Scientist: The target is the ribonuclease VapC from Leptospira: MLIDSDVLIDYLRGYEKAIGWLHSISEPISISGYSYFELVEGCRNTKDLQRLEKFISVFEVLWLEEKEIQHALSILKINKFKNGMGFIDCLIGQTCISYKRRLYTFNLKHYKAFPGIKISKPYEK
The starting binder is a nanobody: QVQLQESGGGLVQAGGSLRLSCAASGNISIIIYRGWYRQAPGKEREFVAAINDQGNTAYADSVKGRFTISRDNAKNTVYLQMNSLKPEDTAVYYCASPLREYWGQGTQVTVSS

The predicted pose of the binder on its target:
């Protein structure tokens, strides 16, 4: 299974529903390397980064090859003006397709632009 | 690398209280969350409670309001205060570092009716 940046942020901030949901999962958990970029960019100082590194070390981090990145770009070109999809979301969505993983996210509408993507909302906010 | 040791289990009457302890040793600096899981005979292991390095907590719905997780950083120990115990709370309770796959050996809690 693949977890989007918004769920990981909730978990790092100690949001109870994120803690309970994530700790009830019994299968392997992966993140996109592009979610990792987004999380690093969000760190305010070295202490935040060090804590993030400890947290990330438990997950498999998934990266795209050049052809997969090019396909994500084609999806972005089609959808840029339709639904407000950002380039990071596009790369995360492509990671889900390329690795055939279900994505857990609150951003369901953006990711539906990817044909055959499997997405679910993890918990109610 | 990380060792987790539970204590405090036992036999208690329904409505009673117990306090479980989980002492951690080894390379504990890599742990953000510690928590409790339980497994009743013939059932799957279930999440009970967790606490992180900043004191944020989460509880399973079945124990909210009755159980309290806390920590003592000086002792590298996490506690589970279990109040208003019910027969359905009978299980082996495991201390764990969720997602890191570190588990204690378990402590039996038995609640008699």
């Amino acid at each position: 299974m693949l977890i989007d940046s918004d769920v990981l942020i909730d978990y790092l901030r100690g949001y109870e529903k994120a803690i309970g949901w994530l700790h009830s999962i019994s299968e392997p958990i992966s993140i996109s390397g592009y979610s990792y970029f987004e999380l690093v960019e969000g760190c305010r100082n070295t202490k935040d980064l060090q804590r993030l590194e400890k947290f990330i070390s438990v997950f498999e981090v998934l990266w795209l090859e050049e052809k997969e990145i090019q396909h994500a770009l084609s999806i972005l070109k089609i959808n840029k003006f339709k639904n407000g999809m950002g380039f990071i979301d596009c790369l995360i969505g492509q990671t889900c397709i390329s690795y055939k993983r279900r994505l857990y996210t609150f951003n369901l509408k953006h990711y539906k632009a990817f044909p055959g993507i499997k997405i679910s909302k993890p918990y109610e906010k | 690398q990380v060792q987790l040791q539970e204590s405090g289990g036992g036999l208690v009457q329904a409505g009673g209280s117990l306090r479980l302890s989980c002492a951690a040793s080894g390379n504990i600096s890599i742990i953000i969350y510690r928590g409790w899981y339980r497994q009743a005979p013939g059932k799957e292991r279930e999440f009970v409670a967790a606490i992180n390095d900043q004191g944020n907590t989460a509880y399973a719905d079945s124990v909210k309001g009755r159980f309290t997780i806390s920590r003592d950083n000086a002792k590298n120990t996490v506690y589970l205060q279990m109040n208003s115990l019910k027969p359905e709370d009978t299980a082996v309770y495991y201390c764990a570092s969720p997602l890191r796959e570190y588990w204690g050996q378990g402590t039996q809690v038995t609640v008699s009716s």
Numbering residues sequentially along each chain, where does it sit?

Colleague: On a mostly helical surface. Binder Y33, Y37, F47, P98 and L99 surround target H23, while binder K64 and D53 form salt bridges with target E16 and R51. All structures and binding changes here come from a computational model, not from measurement. Each step modifies the template, meaning the best design so far.

Scientist: In CDR3, R100 hydrogen-bonds to target S57 and the K54 backbone, and touches V58. What impact does R100Q have?

Colleague: Predicted binding strength drops sharply. Glutamine keeps only the V58 contact, probably being too short to make those bonds in this pose.

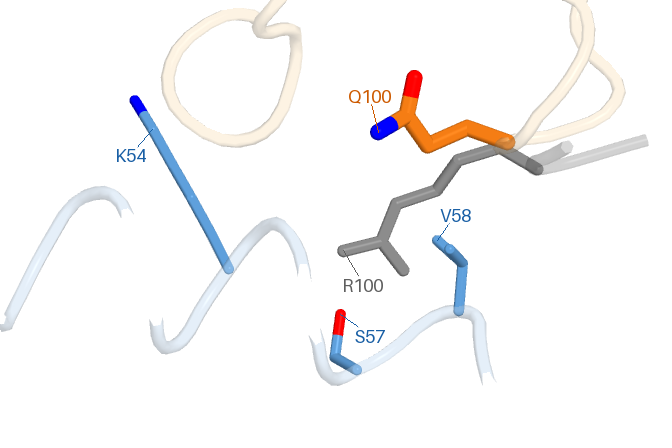
R100Q near target K54, S57 and V58, with the old side chain gray, the new one orange and target residues blue. The close-ups each come from a single predicted structure, whose polar contacts are dashed; the text follows the consensus of the predictions, so the two can differ.

Scientist: P98, also in CDR3, rests against target H23. Is P98L worth synthesizing for tighter binding?

Colleague: Yes, the predicted gain is large, and this becomes the template. Leucine reaches target L22 as well as H23, plausibly covering more hydrophobic surface. The pose shifts too: binder A50 meets H23, N52 bonds to the target Y11 backbone, and S29 and I32 leave target K54.

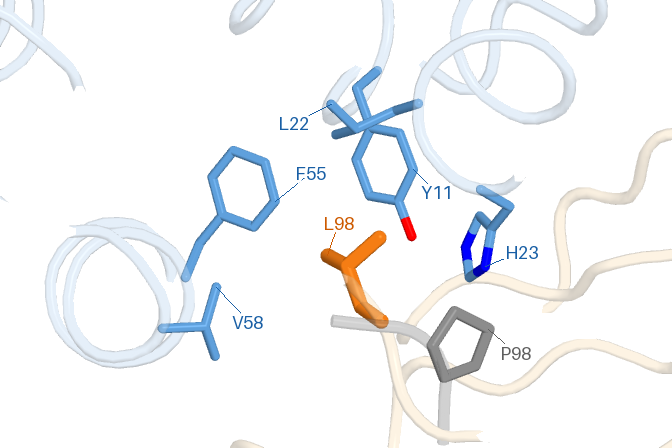
P98L with target Y11, L22, H23, F55 and V58.

Scientist: Are S29T, G35T and I51S together likely to strengthen binding? CDR1's S29 has no steady contact, G35 grazes target H23, and CDR2's I51 grazes Y11 and H23.

Colleague: No, they probably weaken it greatly. T29 bonds through its backbone to target K54 and T35 bonds to H23, but S51 loses contact and binder N52 loses its bond to Y11. No single substitution can be blamed.

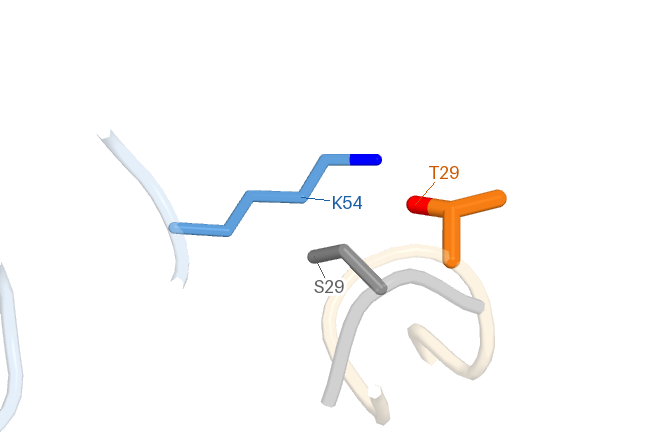
S29T near target K54, with the old binder laid onto the new pose.

Scientist: In CDR2, the Y59 backbone hydrogen-bonds to target E16. How would you characterise Y59M?

Colleague: Neutral: modelled binding is about the same, so the template stays. Methionine keeps that bond, which needs no particular side chain.

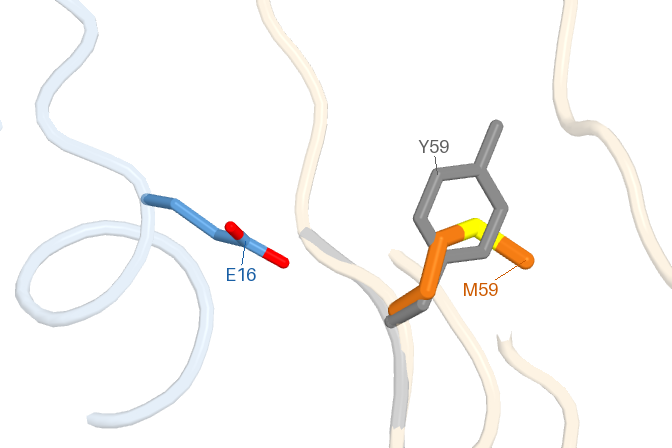
Y59M beside target E16.

Scientist: What does G35E alone do, where glycine just brushes target H23?

Colleague: Computed binding strength falls steeply. Glutamate presses against H23, while binder A50 loses that residue and N52 loses its bond to Y11. As with threonine, a side chain here may crowd the histidine.

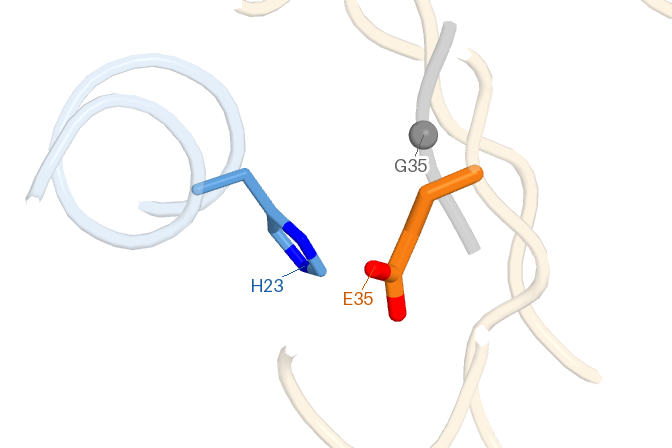
G35E beside target H23.

Scientist: Is a variant with Y33G, G35R and A50P worth making? CDR1's Y33 lies against target Y11 and F55, A50 against H23, and G35 at the edge of H23.

Colleague: No, it probably binds far worse, and the model cannot place it reliably. Removing a ring, crowding H23 or straining the backbone with proline could each contribute.

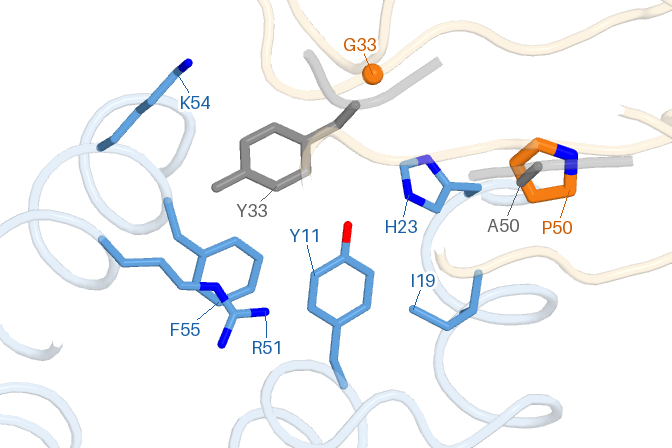
Y33G and A50P with target Y11, I19, H23 and F55.

Scientist: Would Y33D, T57S and A58Q strengthen binding? Y33 touches target Y11 and F55. In CDR2, A58 sits against target E16 and I19, which T57 only skims.

Colleague: No, a large loss is expected. D33 hydrogen-bonds to Y11 and H23, Q58 bonds to the E16 backbone, and S57 changes little. However, binder F47 loses target G20, and N52 loses its bond to Y11. The new bonds may not repay the cost of burying polar groups.

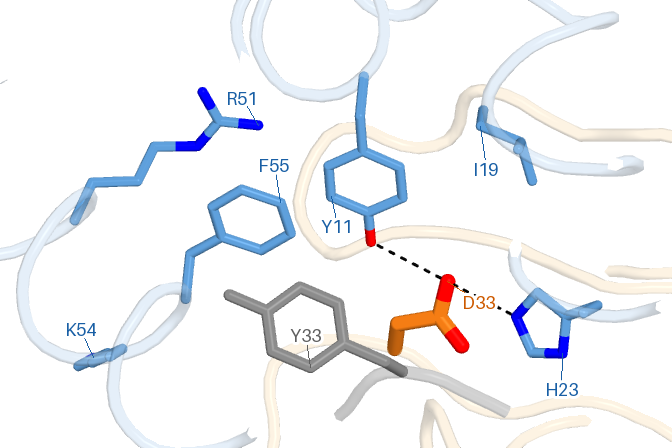
Y33D with target Y11, H23 and F55.

Scientist: How does A58N fare alone, replacing that alanine against target E16 and I19?

Colleague: Very unfavourably in the prediction, with no dependable pose. Alanine may already fill the space against this helix.

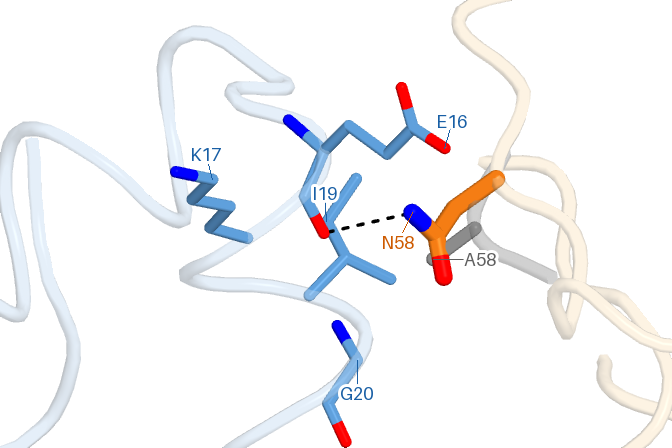
A58N with target E16, I19 and G20.

Scientist: And what is the impact of A58Y at the same spot?

Colleague: Predicted binding strength decreases greatly. Tyrosine keeps E16 and I19 and reaches target G20, but binder F47 loses G20, as it does with Q58. All three replacements are larger than alanine, suggesting a size limit.

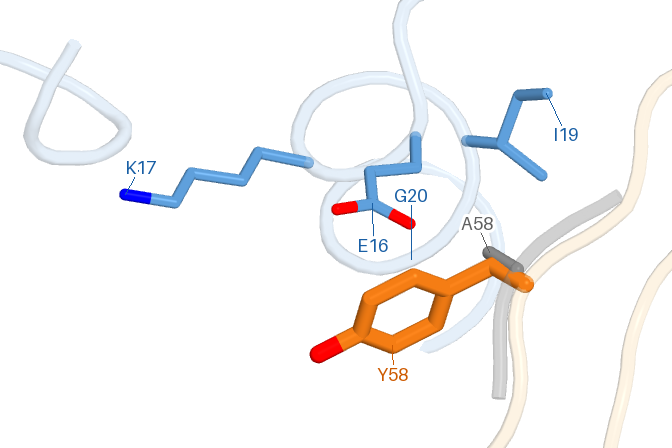
A58Y with target E16, I19 and G20.

Scientist: N56 in CDR2 touches G14 in a target loop. Is N56F worth synthesizing?

Colleague: Probably not; predicted binding looks unchanged, so N56 stays. Phenylalanine also touches only G14, apparently finding no pocket for its ring.

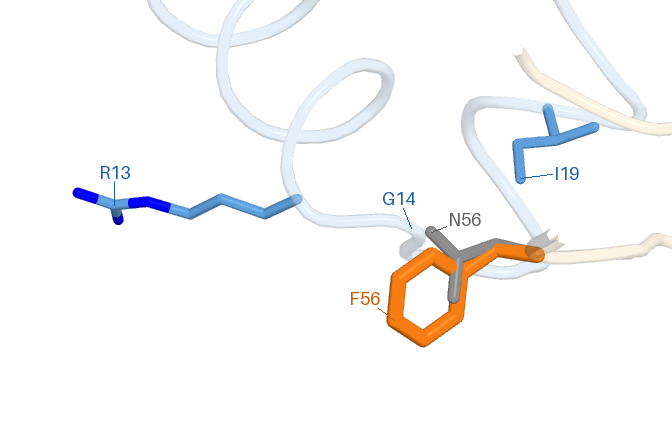
N56F with target R13, G14 and I19.

Scientist: In the current template, R100 lies against target S26. Is R100M likely to strengthen binding?

Colleague: No, it is probably neutral and is not carried forward. Methionine touches target S24 and S26, suggesting that arginine's charge adds little in the shifted pose.

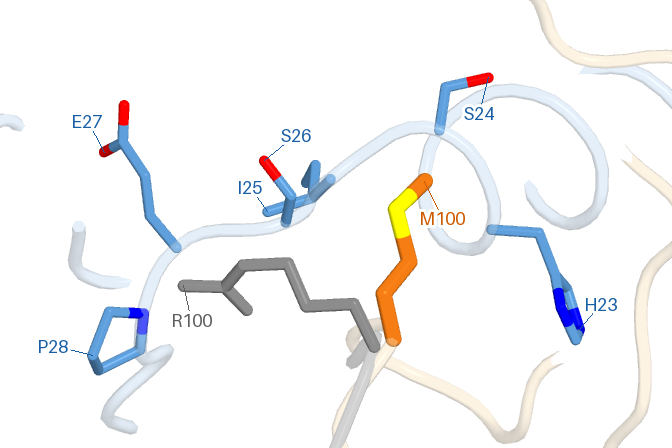
R100M with target S24, I25 and S26.

Scientist: How would you characterise I30R, I32G and Q54G together? In CDR1, I30 grazes target V58 and I32 has no steady partner. CDR2's Q54 leans on target R51.

Colleague: Strongly unfavourable in the model. R30 only brushes target S57 and V58, G32 has no steady contact either, and G54 nearly loses R51. Those small changes hardly explain the loss, though two glycines might loosen the loops.

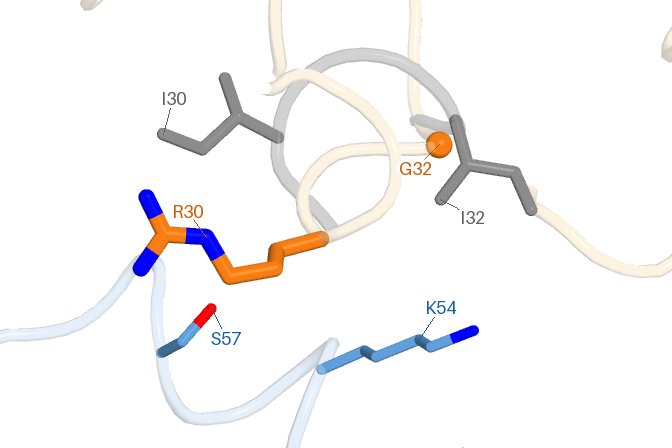
I30R and I32G near target K54 and S57, with the old binder laid onto the new pose.

Scientist: What do Y33R, A50T and D53S do? Y33 contacts target Y11 and F55, A50 contacts H23, and CDR2's D53 forms the salt bridge with R51.

Colleague: Expected binding strength falls heavily, and no convincing pose emerges. Serine cannot form that salt bridge, and arginine adds positive charge near a basic helix, but their separate effects are unknown.

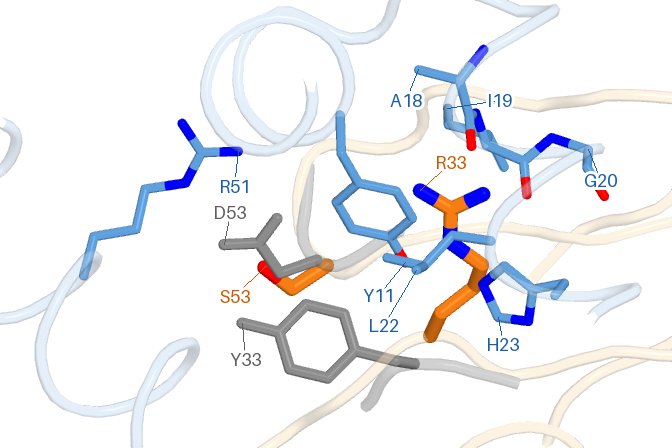
Y33R and D53S with target Y11, H23 and R51, the variant laid onto the earlier design's pose.

Scientist: Is the combination Y33N, L99G and R100Q worth making? Y33 touches target Y11 and F55, CDR3's L99 touches I29, V58 and F59, and R100 touches S26.

Colleague: Yes, predicted binding improves, and this becomes the template. N33 keeps Y11, G99 barely reaches target I25 and I29, and Q100 hydrogen-bonds to the H23 and I25 backbones. Binder L98 gains Y11, though N52 loses its bond there. Smaller side chains may let CDR3 settle closer, giving glutamine partners it lacks in the starting pose, but the credit belongs to the set.

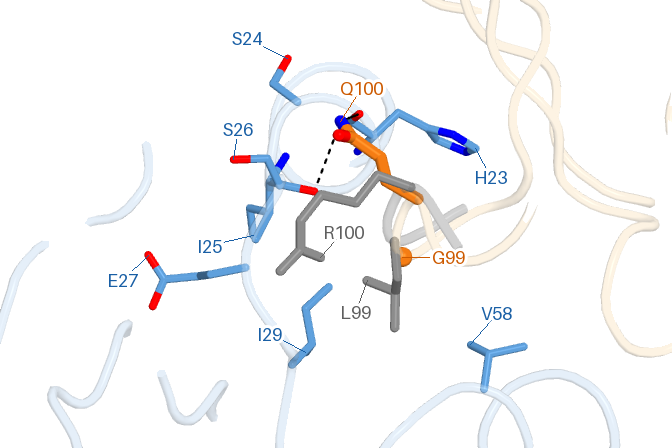
R100Q and L99G with target H23, I25, S26 and I29.

Scientist: Are I51H, D53W and N56Q, all in CDR2, likely to strengthen binding? I51 skims target H23, D53 pairs with R51, and N56 touches G14.

Colleague: No, they probably weaken it greatly. H51 remains marginal, W53 meets target L12, R51 and F55, and Q56 bonds to the R13 and G14 backbones. The salt bridge disappears, as does binder Q54's contact with R51, which may outweigh those additions.

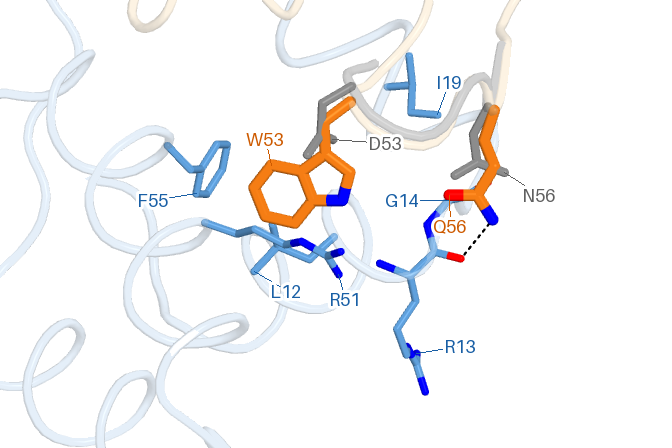
N56Q and D53W with target L12, R13, G14, R51 and F55.

Scientist: What is the effect of I30R, N33Y and G99L? I30 grazes target S57 and V58, N33 touches Y11, and G99 brushes I25 and I29.

Colleague: Unfavourable: modelled binding suffers. R30 bonds to the target S57 backbone, Y33 covers Y11, F55 and V58, and L99 regains I29, V58 and F59, while binder S29 loses target K54. These contacts don't explain the decline. Q100 alone may be insufficient, but R30 confounds that reading.

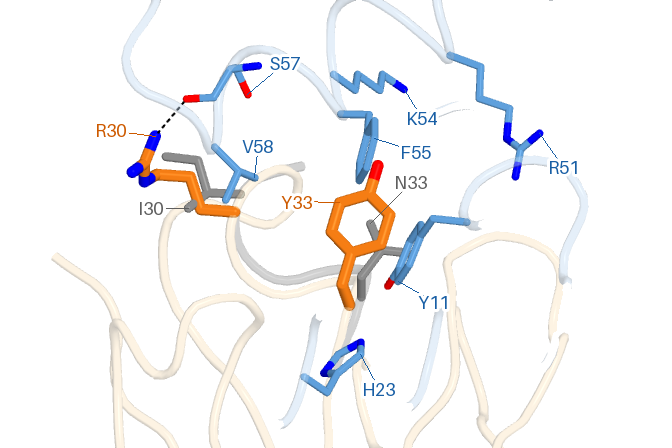
N33Y and I30R with target Y11, F55, S57 and V58.

Scientist: Which design comes out best overall?

Colleague: The one carrying Y33N, P98L, L99G and R100Q, which has a confidently modelled interface and is predicted to bind far better than the start: QVQLQESGGGLVQAGGSLRLSCAASGNISIIINRGWYRQAPGKEREFVAAINDQGNTAYADSVKGRFTISRDNAKNTVYLQMNSLKPEDTAVYYCASLGQEYWGQGTQVTVSS

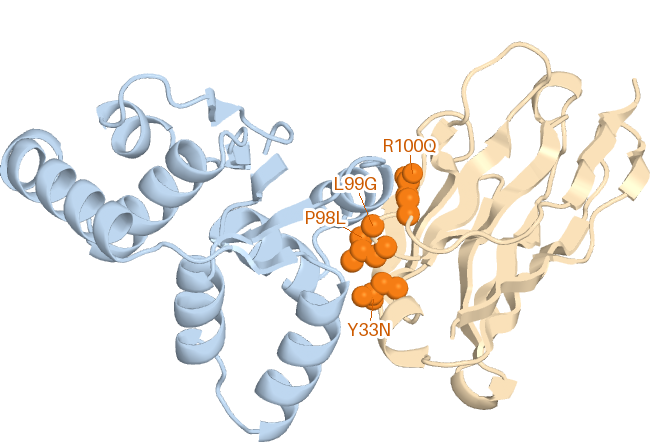
The final complex, with the target pale blue, the binder pale orange and the changed side chains as orange spheres.

Scientist: So what does this target want from a binder?

Colleague: The predictions favour a snug fit around target H23, supplied by binder Y37, F47, A50 and especially leucine at 98, which ends up also touching target Y11, L22, F55 and V58. They favour N33, G99 and Q100 as a set, with the glutamine bonding to exposed target backbone. The best design also keeps salt bridges from binder D53 to target R51 and from K64 to E16, though neither is tested alone.

Binder positions 56 and 59 tolerate the hydrophobic replacements tried, without predicted gain. The model disfavours enlarging G35 or A58, and added hydrogen bonds or bulk often fail to help when neighbouring contacts are lost.